Designing an antibody Fv against UPF0225 protein FHX52_1342

This site on FHX52_1342, a UPF0225 protein from Actinomycetes, mixes acidic side chains, arginines, nonpolar patches and exposed backbone across loops, strands and helices. A binder has to cover the nonpolar surface while making up for the water it strips from the charged and polar groups nearby. All structures and binding outcomes here are computed predictions, and none comes from an experiment.

The target sequence, which may be one domain of the protein, is: MTLGGGSRVVPEGELCPCDSTLPYAACCGPLVAGERLASTAEQLMRSRYTAYAVGEALHGWRTWHPATRPERVTPDPATTWTGLTVLRVEGGGEDDETGVVEFVARWREPSAGRGARTGELHEVSRFGRRAGRWLYVDGDVG

The starting Fv is: VH: EVQLVESGGGLVQPGGSLRLSCAASGFTISYQGMHWVRQAPGKGLEWVGLISLYMSASIYDPKFQDRATISADNSKNTAYLQMNSLRAEDTAVYYCARNAHRRLAYWGQGTLVTVSS VL: DIQMTQSPSSLSASVGDRVTITCRASRDLSYELNWYQQKPGKAPKVLIYYADELQEGVPSRFSGSGSGTDYTLTISSLQPEDFATYYCLQNNLLPLTFGQGTKVEIK

Structure prediction before any mutation:
Amino acid sequence: MTLGGGSRVVPEGELCPCDSTLPYAACCGPLVAGERLASTAEQLMRSRYTAYAVGEALHGWRTWHPATRPERVTPDPATTWTGLTVLRVEGGGEDDETGVVEFVARWREPSAGRGARTGELHEVSRFGRRAGRWLYVDGDVG
Amino acid sequence: EVQLVESGGGLVQPGGSLRLSCAASGFTISYQGMHWVRQAPGKGLEWVGLISLYMSASIYDPKFQDRATISADNSKNTAYLQMNSLRAEDTAVYYCARNAHRRLAYWGQGTLVTVSS
Amino acid sequence: DIQMTQSPSSLSASVGDRVTITCRASRDLSYELNWYQQKPGKAPKVLIYYADELQEGVPSRFSGSGSGTDYTLTISSLQPEDFATYYCLQNNLLPLTFGQGTKVEIK
């Protein structure tokens, strides 16, 4: 995906990549910038997707549970994330300690030769709250 | 599969109000933006506004902001459009639509509101 | 608000013709431009999103192109079911705004 392909500055007023149809600054922007913590697992999941879409890999790593976090996140600069659909949320509310978010994320890799490759990541992601913070734990990729 | 069904249209007098419903099935409205779009007879499409239950936000085209309210009832999986102080130019087919992957991907069939004295 | 100017307002064409419809925005859309088809009495149907992505189930004779402020919908070989009104929609900035529409009629 776009992990580590250099950060992209989101133009003022532009809508959030996470398909909330809200401006980036009123949706994922503050979370990706580290200015606010996610209040729910869904907010965290959307902010992690957005971080990958705009090339802010540190947010993805920093919000990954330490027990499951890889030592290094190695981005694929050829991958562009092109849309997100949240299918299901279980738990993960402001008063919960765990949550599950099921989603489909679309990606595209413009091939050097012919046509772009496209595909989907379908994941059931698990989240846990630790010291007041929502963190990504792991997920089942389908 | 995914379906959106608008209801609540009909004849309304000038100065009156409309309250339209958009019943959704095949998905949960809490996770995606739900939009209202209208089309006057023989005219183009006009975005009215949206609700995002995810962020508890409703946003409107400024021309409707003083008299439109978009709300939702998550337990009924239904979005609503309330408009007050109706005028003849508010006569239109009103559609609800769901956002998915950067576009308004799913639309209802619309409900006609006629504002006539 | 982003102003969308769509042209032409209408056109007459024959089956098999190549049809081109353009949409110009008052600011850079960063590819956040969609194309819709609407037949009389029906809801709009998305054809193209993100400027050039073909909606699943839409025939490949439809294509989108463009960048910045200028975008184009092309129908490579017009078919009888393609006589309809076409709209562009920008989703870069709220409020969302449509072009005024292009009616494609049989010649």
């Amino acid at each position: 995906m776009t992990l580590g392909g250099g950060s992209r500055v989101v133009p003022e007023g532009e809508l959030c990549p996470c398909d909330s149809t809200l401006p980036y600054a009123a949706c994922c922007g503050p979370l990706v910038a580290g200015e606010r913590l996610a209040s729910t697992a869904e907010q965290l999941m959307r902010s992690r997707y957005t971080a990958y879409a705009v090339g802010e890999a540190l947010h993805g790593w920093r919000t990954w549970h330490p027990a499951t976090r890889p030592e290094r996140v190695t981005p694929d600069p050829a991958t562009t994330w092109t849309g997100l659909t949240v299918l299901r949320v279980e738990g993960g509310g402001e008063d919960d300690e765990t949550g599950v978010v099921e989603f489909v994320a679309r990606w595209r890799e413009p091939s050097a030769g012919r046509g772009a490759r496209t595909g989907e990541l379908h994941e059931v992601s698990r989240f846990g709250r630790r010291a007041g913070r929502w963190l990504y734990v792991d997920g089942d990729v389908g | 599969e995914v379906q959106l069904v608008e209801s609540g249209g009909g004849l309304v007098q000038p100065g009156g109000s409309l309250r339209l419903s958009c019943a959704a099935s095949g998905f949960t409205i809490s996770y995606q933006g739900m939009h209202w779009v209208r089309q006057a007879p023989g005219k183009g499409l006009e975005w009215v506004g949206l609700i995002s239950l995810y962020m508890s936000a409703s946003i409107y085209d400024p021309k409707f902001q003083d008299r439109a309210t978009i709300s939702a009832d998550n337990s009924k999986n239904t979005a609503y459009l309330q408009m007050n102080s109706l005028r003849a130019e508010d006569t239109a087919v009103y559609y609800c639509a769901r956002n998915a992957h950067r576009r308004l991907a799913y639309w209802g069939q619309g409900t006609l509101v006629t504002v006539s004295s | 608000d982003i102003q969308m100017t769509q042209s032409p307002s209408s056109l007459s064409a024959s089956v098999g013709d190549r049809v081109t419809i353009t949409c110009r925005a008052s600011r850079d859309l960063s590819y956040e431009l969609n194309w819709y088809q609407q037949k009389p009495g029906k809801a709009p149907k998305v054809l193209i999103y993100y400027a050039d992505e073909l909606q699943e189930g839409v025939p490949s004779r439809f294509s989108g192109s463009g960048s910045g402020t200028d975008y184009t919908l092309t129908i490579s070989s017009l078919q009888p079911e393609d006589f309809a009104t076409y709209y562009c929609l920008q989703n870069n900035l709220l409020p969302l705004t449509f072009g005024q529409g292009t009616k494609v009629e049989i010649k």

HC and LC mark the antibody's heavy and light chains, each numbered sequentially, and residues without a chain label belong to the target. At the start, CDR-H1 lies against the strand from V86 to V89, CDR-H2 covers L22 and the helix bearing E42 and R46, and CDR-H3 reaches D19 and T85. The light chain meets R108 and the loop around E14. Each trial edits the running best, and its edits carry forward only if predicted binding improves.

Trial 1 makes LC Y49→V and LC D52→E, and the predicted effect is that binding gets neither stronger nor weaker. The framework tyrosine only grazes R106, and valine has no steady contact. In CDR-L2, glutamate keeps the salt bridge that aspartate makes with R108, which suggests that either length of acid serves.

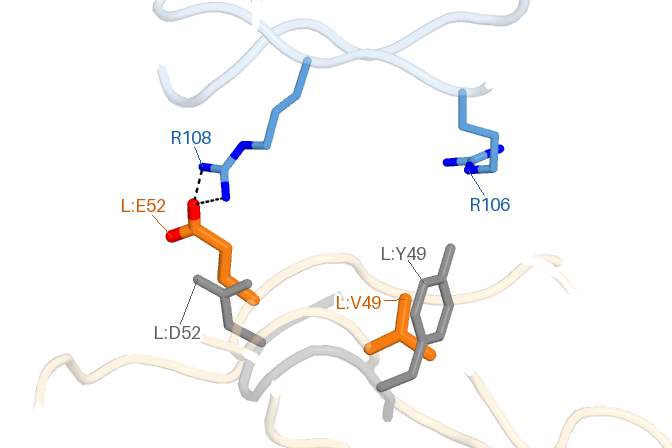
LC Y49→V and LC D52→E near target R106 and R108, with old side chains in gray, new ones in orange and target residues in blue. The close-ups each come from a single predicted structure, whose polar contacts are dashed; the text follows the consensus of the predictions, so the two can differ.

In trial 2, computed binding strength for the HC Q32→M variant is lower than for the running best. This CDR-H1 glutamine hydrogen bonds to the backbone of V86, whereas methionine rests against T85. Nonpolar contact is probably poor compensation for taking a polar partner away from the strand backbone.

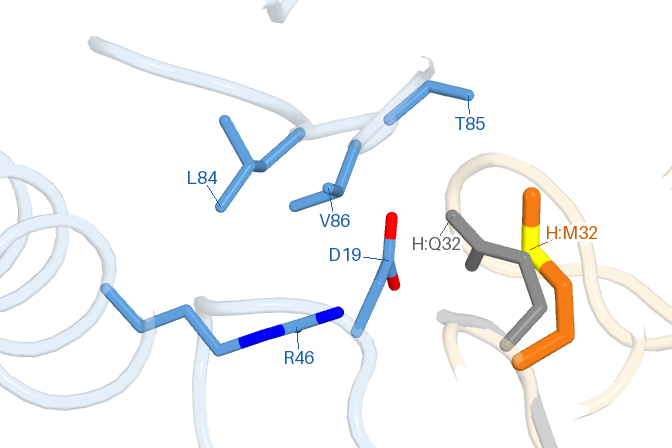
HC Q32→M with target D19, R46, L84, T85 and V86.

Following HC I59→L and LC L94→Y in trial 3, the target is expected to be bound about as well as by the running best. The new CDR-H2 leucine stays on L22 and also reaches P23. In CDR-L3, tyrosine trades contact with L15 for contact with P23 and a main-chain hydrogen bond with G13. The gains and losses may simply balance.

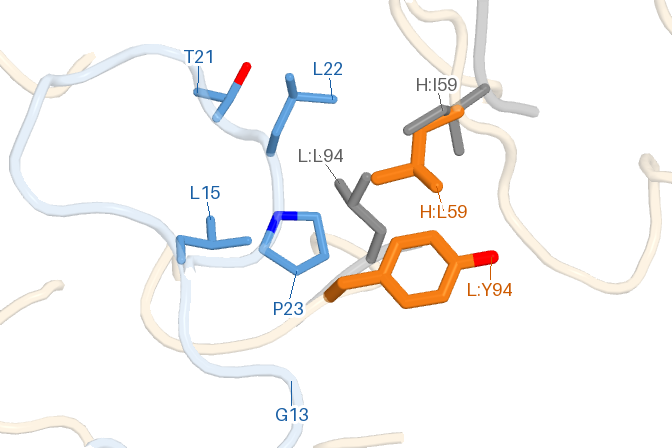
HC I59→L and LC L94→Y with target G13, L15, L22 and P23.

Trial 4 pairs HC Y54→R with LC Y50→F, and the predicted effect is that binding gets much weaker. Beforehand, HC Y54 in CDR-H2 lies against S20, E42, Q43 and R46, while LC Y50 in CDR-L2 only brushes R108. The variant cannot be placed reliably on the target, so its contacts are unknown. An arginine beside R46 could be repelled, but the two edits are not tested separately.

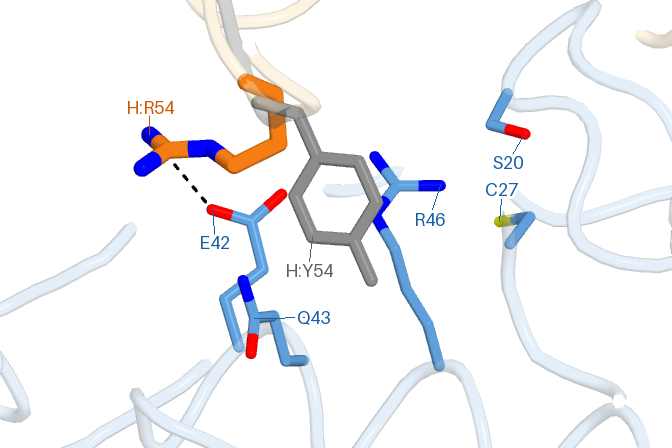
HC Y54→R with target S20, C27, E42, Q43 and R46.

In trial 5, modelled binding strength for the HC A100→E variant is higher than for the running best. Alanine at this CDR-H3 position hardly reaches T85, and the longer glutamate settles against it. CDR-H2 also gains contacts, with HC M55 on C27 and Q43 and HC A57 on L22. No new salt bridge appears, so the benefit may come from fit more than charge. The edit is carried forward.

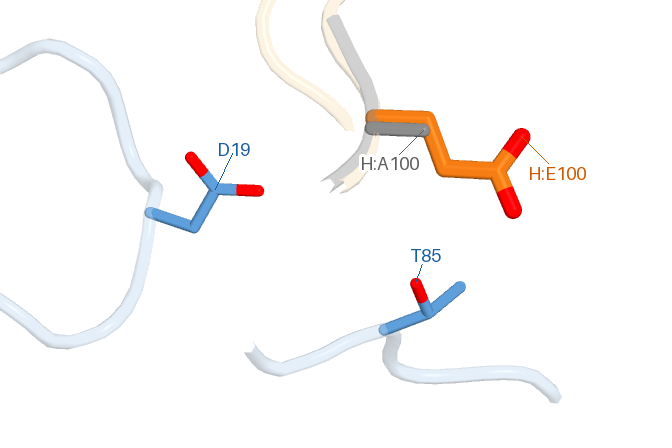
HC A100→E with target D19 and T85.

Following HC Y31→R and LC E53→Y in trial 6, the target is predicted to be bound far worse than by the running best. HC Y31 in CDR-H1 lies along V86 to V89, hydrogen bonds to the V89 backbone and uses its own backbone to bond with R46. Arginine keeps only the packing on V89, though it adds a salt bridge with E42. In CDR-L2, the new tyrosine touches R108 but cannot replace the salt bridge. Either loss could contribute.

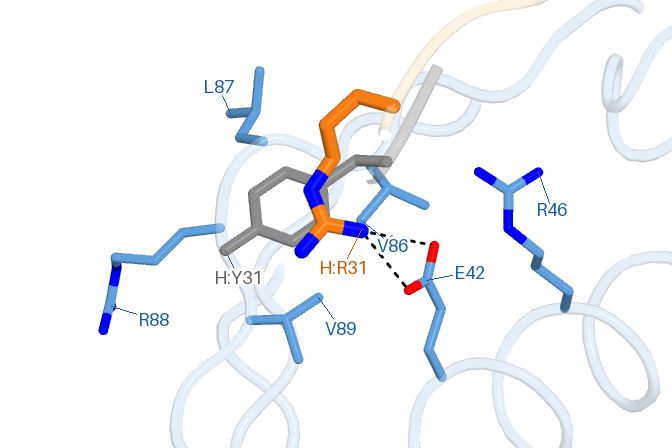
HC Y31→R with target E42, R46 and V86 to V89.

Trial 7 combines HC S30→R, LC D52→P and LC N92→Y, and the expected effect is weaker binding. The arginine gives CDR-H1 a salt bridge with E42, and proline gives up a marginal contact with R108. In CDR-L3, tyrosine still lies on E14 but lacks the asparagine's hydrogen bond to it and the main-chain bond with L15. Heavy-chain hydrogen bonds to T21 and the D19 backbone also disappear, and together these losses seem to outweigh the new charge pair.

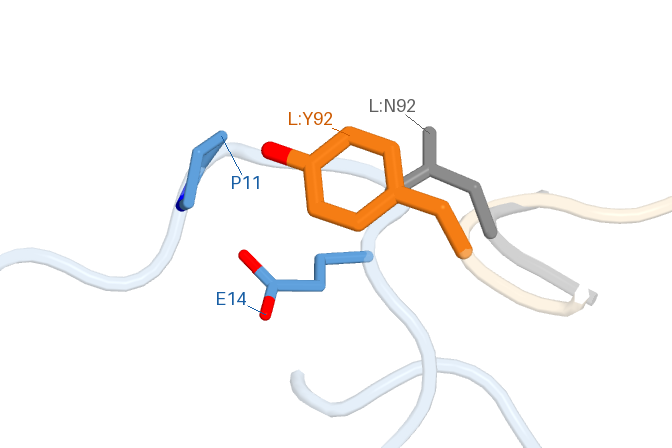
LC N92→Y with target P11 and E14.

In trial 8, predicted binding strength for the HC R102→N variant is far lower than for the running best. The CDR-H3 arginine lies against T82 and hydrogen bonds to its backbone. Asparagine retains only the bond from its own backbone to D19, presumably because it is too short to reach T82. LC E32 also ends up near the like-charged E14, which may add to the cost.

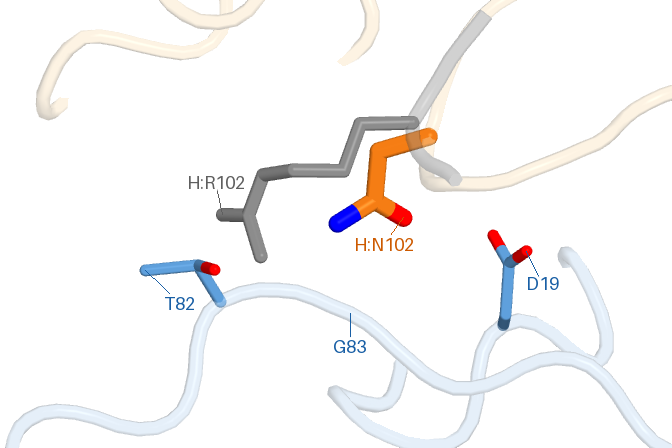
HC R102→N with target D19, T82 and G83.

Following HC R98→L, HC N99→Q and LC Y49→D in trial 9, the target is expected to be bound worse than by the running best. HC R98 and LC Y49 make only glancing contacts, with T85 and R106 respectively. HC N99 in CDR-H3 hydrogen bonds to both the side chain and backbone of D19 and touches T21, while glutamine keeps just the backbone bond. HC H35 loses T21 as well. A poorer fit on this loop is a plausible cause, even though HC R102 gains a salt bridge with D19.

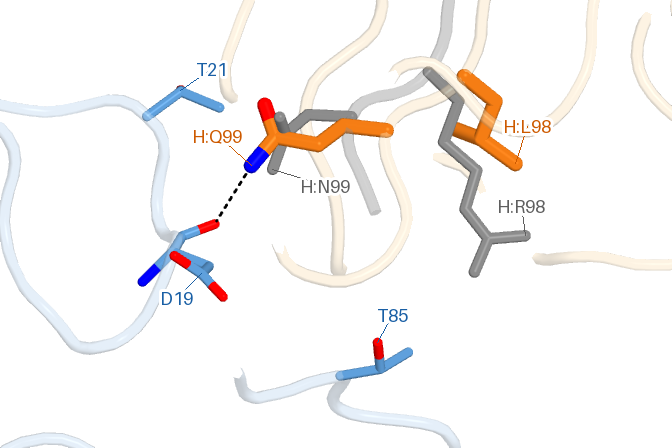
HC R98→L and HC N99→Q with target D19, T21 and T85.

Trial 10 makes LC N92→L, which leaves computed binding about the same. Leucine loses the hydrogen bond to E14 but still rests on that residue and keeps the main-chain bond with L15. The side-chain bond therefore looks dispensable. The main-chain bond, which the tyrosine in trial 7 lacks, may matter more.

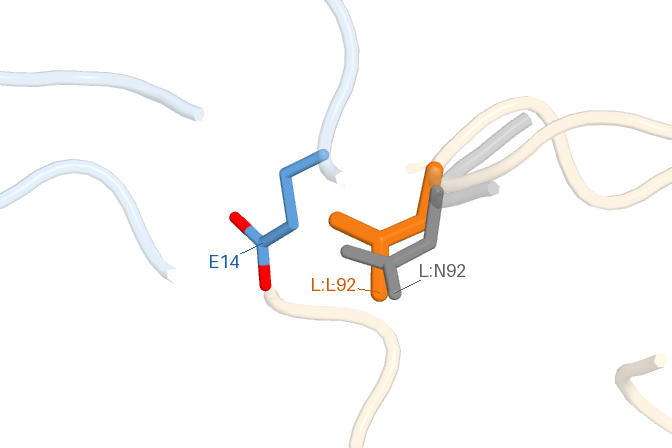
LC N92→L with target E14.

In trial 11, modelled binding strength for the variant with HC H101→F and LC N92→L is about level with the running best. In CDR-H3, phenylalanine gives up the histidine's hydrogen bonds to T85 and R106, keeps the packing on G83, L84, T85 and R106, and adds V104. The leucine behaves as it does alone, so extra nonpolar contact appears to offset the lost polar bonds.

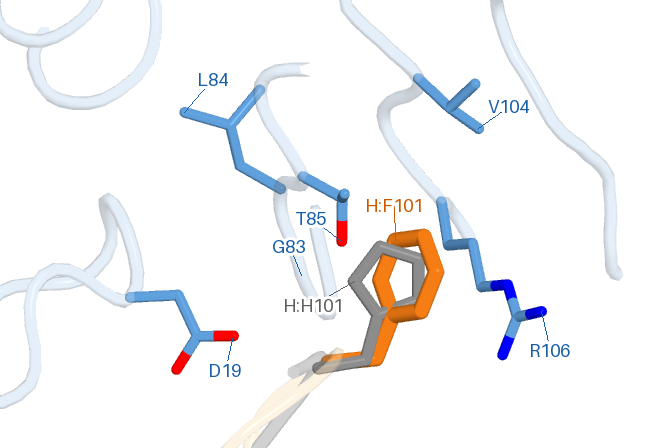
HC H101→F with target D19, G83, L84, T85, V104 and R106.

Following HC Y31→E and LC E53→Y in trial 12, the target is predicted to be bound worse than by the running best. Glutamate holds on to V89 and its backbone but loses V86 to R88 and the bond with R46. The light-chain tyrosine touches and hydrogen bonds to R108 in place of the salt bridge. Trial 6 shares that edit and falls further, so glutamate seems less harmful than arginine at HC position 31, although neither covers the strand as the aromatic ring does.

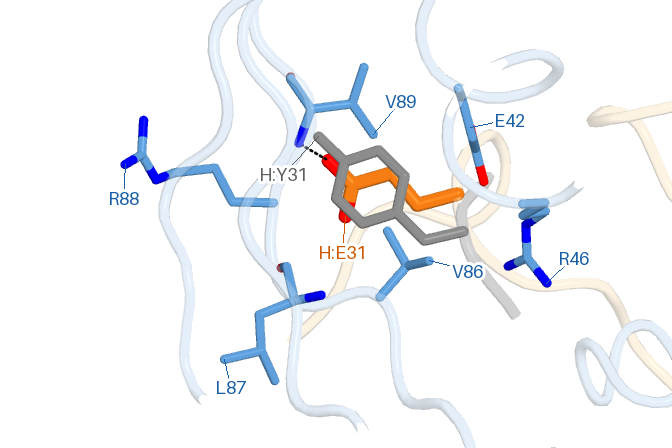
HC Y31→E with target E42, R46 and V86 to V89.

Trial 13 makes HC G33→A and LC L93→K, and the predicted effect is that binding gets stronger. The CDR-H1 alanine sits lightly against S20 and T21. In CDR-L3, lysine preserves the leucine's contact with G13 and E14 and adds a hydrogen bond to the E12 backbone. A long, positive side chain plausibly suits this acidic loop, though the alanine may also help. Both edits join the running best.

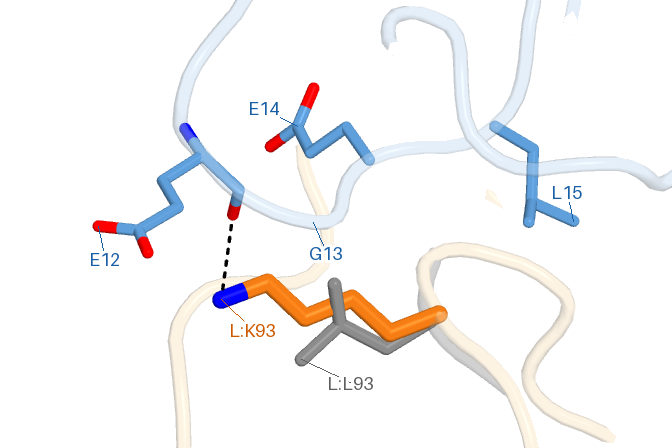
LC L93→K with target E12, G13, E14 and L15.

In trial 14, computed binding strength for the variant with HC Y54→H, HC H101→F and LC S30→N is higher than for the running best. Histidine stays against E42 and R46 and keeps a backbone hydrogen bond to Q43, but loses the S20 contact and the bond to R46. Phenylalanine exchanges hydrogen bonds with the T82 backbone and R106 for packing on L84, T85 and V104. The CDR-L1 asparagine has no steady contact, where serine grazes E14.

Elsewhere, HC A33 closes onto T21 and HC S52 bonds to the S20 backbone. Since phenylalanine brings no evident gain in trial 11, the improvement may depend on the other edits or on the changed background. All three edits are carried forward.

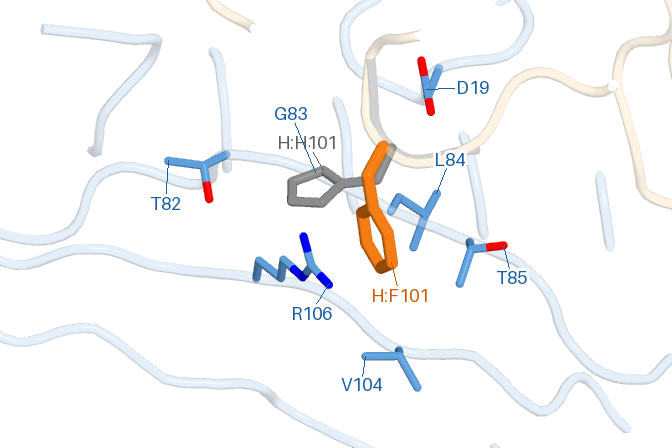
HC H101→F with target D19, T82 to T85, V104 and R106.

Following LC K93→Y in trial 15, the target is expected to be bound worse than by the running best. Tyrosine still covers G13 and E14 but has neither the positive charge nor the bond to the E12 backbone. This single edit suggests that packing alone is not enough here, although HC Y31 and HC H35 also lose some of their contacts.

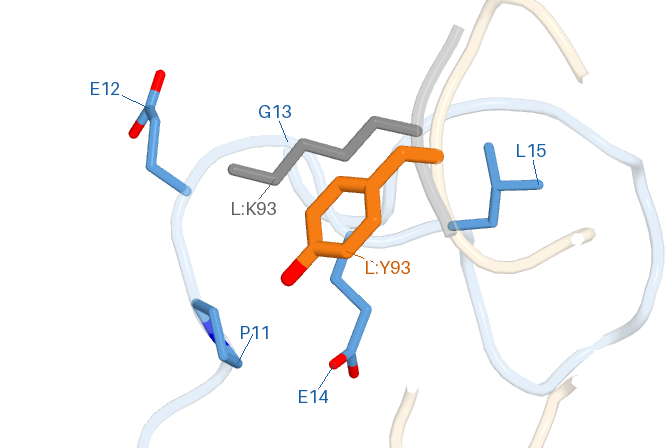
LC K93→Y with target P11 to L15.

Trial 16 makes HC H54→Y and LC K93→I, and the modelled effect is weaker binding. The restored tyrosine lies on S20, E42, Q43 and R46 without the backbone bond to Q43. Isoleucine touches only G13, losing E14 and the bond to E12. The result fits a preference for lysine, but the share of each edit is unresolved.

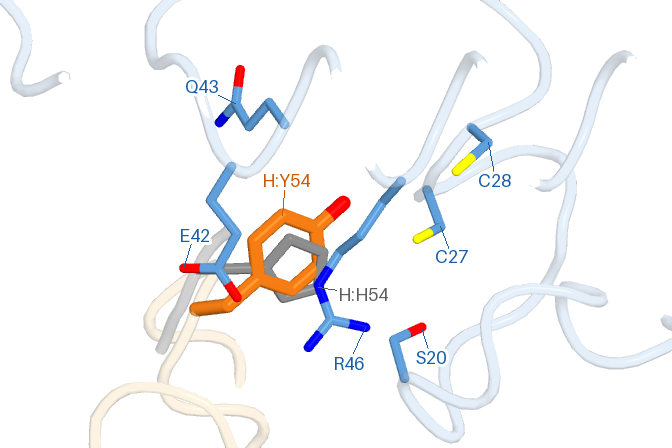
HC H54→Y with target S20, C27, E42, Q43 and R46.

In trial 17, predicted binding strength for the variant with HC E100→Q and LC E53→D is about level with the running best, which stays unchanged. HC E100 by now only skims D19 and T85, and glutamine does the same, so the charge seems unnecessary there. Aspartate keeps the salt bridge with R108 despite its shorter reach.

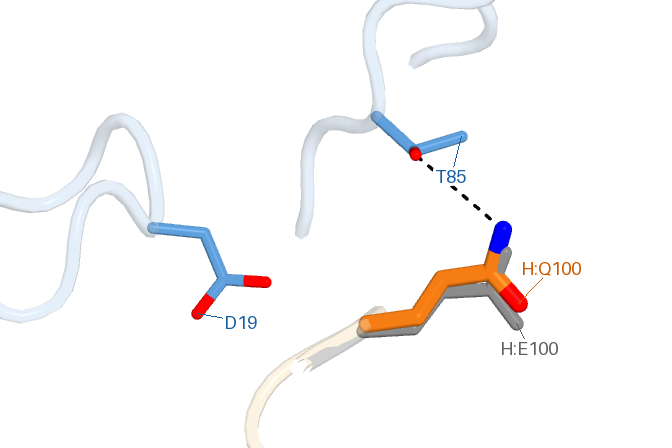
HC E100→Q with target D19 and T85.

The overall best is the design from trial 14, carrying HC G33→A, HC Y54→H, HC A100→E, HC H101→F, LC S30→N and LC L93→K. It is predicted to bind far better than the starting Fv, and its interface is modelled with confidence.

Its sequence is: VH: EVQLVESGGGLVQPGGSLRLSCAASGFTISYQAMHWVRQAPGKGLEWVGLISLHMSASIYDPKFQDRATISADNSKNTAYLQMNSLRAEDTAVYYCARNEFRRLAYWGQGTLVTVSS VL: DIQMTQSPSSLSASVGDRVTITCRASRDLNYELNWYQQKPGKAPKVLIYYADELQEGVPSRFSGSGSGTDYTLTISSLQPEDFATYYCLQNNKLPLTFGQGTKVEIK

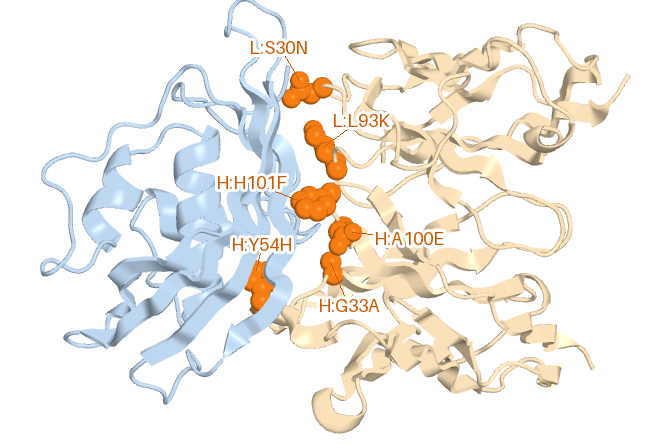
The whole final complex, with the target in pale blue, the binder in pale orange and side chains that differ from the start as orange spheres.

The predictions favor a binder whose side chains hydrogen bond to this target's exposed backbone. Single edits give the clearest support to HC R102 reaching T82, HC Q32 reaching V86 and LC K93 reaching E12. They also favor a longer side chain than alanine at HC position 100, where glutamine appears to serve as well as glutamate. Combined edits point less firmly to tyrosine at HC position 31 along the strand, asparagine at HC position 99 against D19 and T21, and an acid at LC position 53 facing R108.

Rings fit at HC position 54, as histidine or tyrosine against the helix, and at HC position 101, as histidine or phenylalanine over the strands. LC position 92 accepts asparagine or leucine, both of which keep the main-chain bond with L15. The predictions argue against shortening HC R102, against trading bonds to the target's backbone for packing alone, and, more tentatively, against arginine in place of the rings at HC positions 31 and 54. A new salt bridge to E42 does not rescue predicted binding in either variant that gains it while losing established contacts.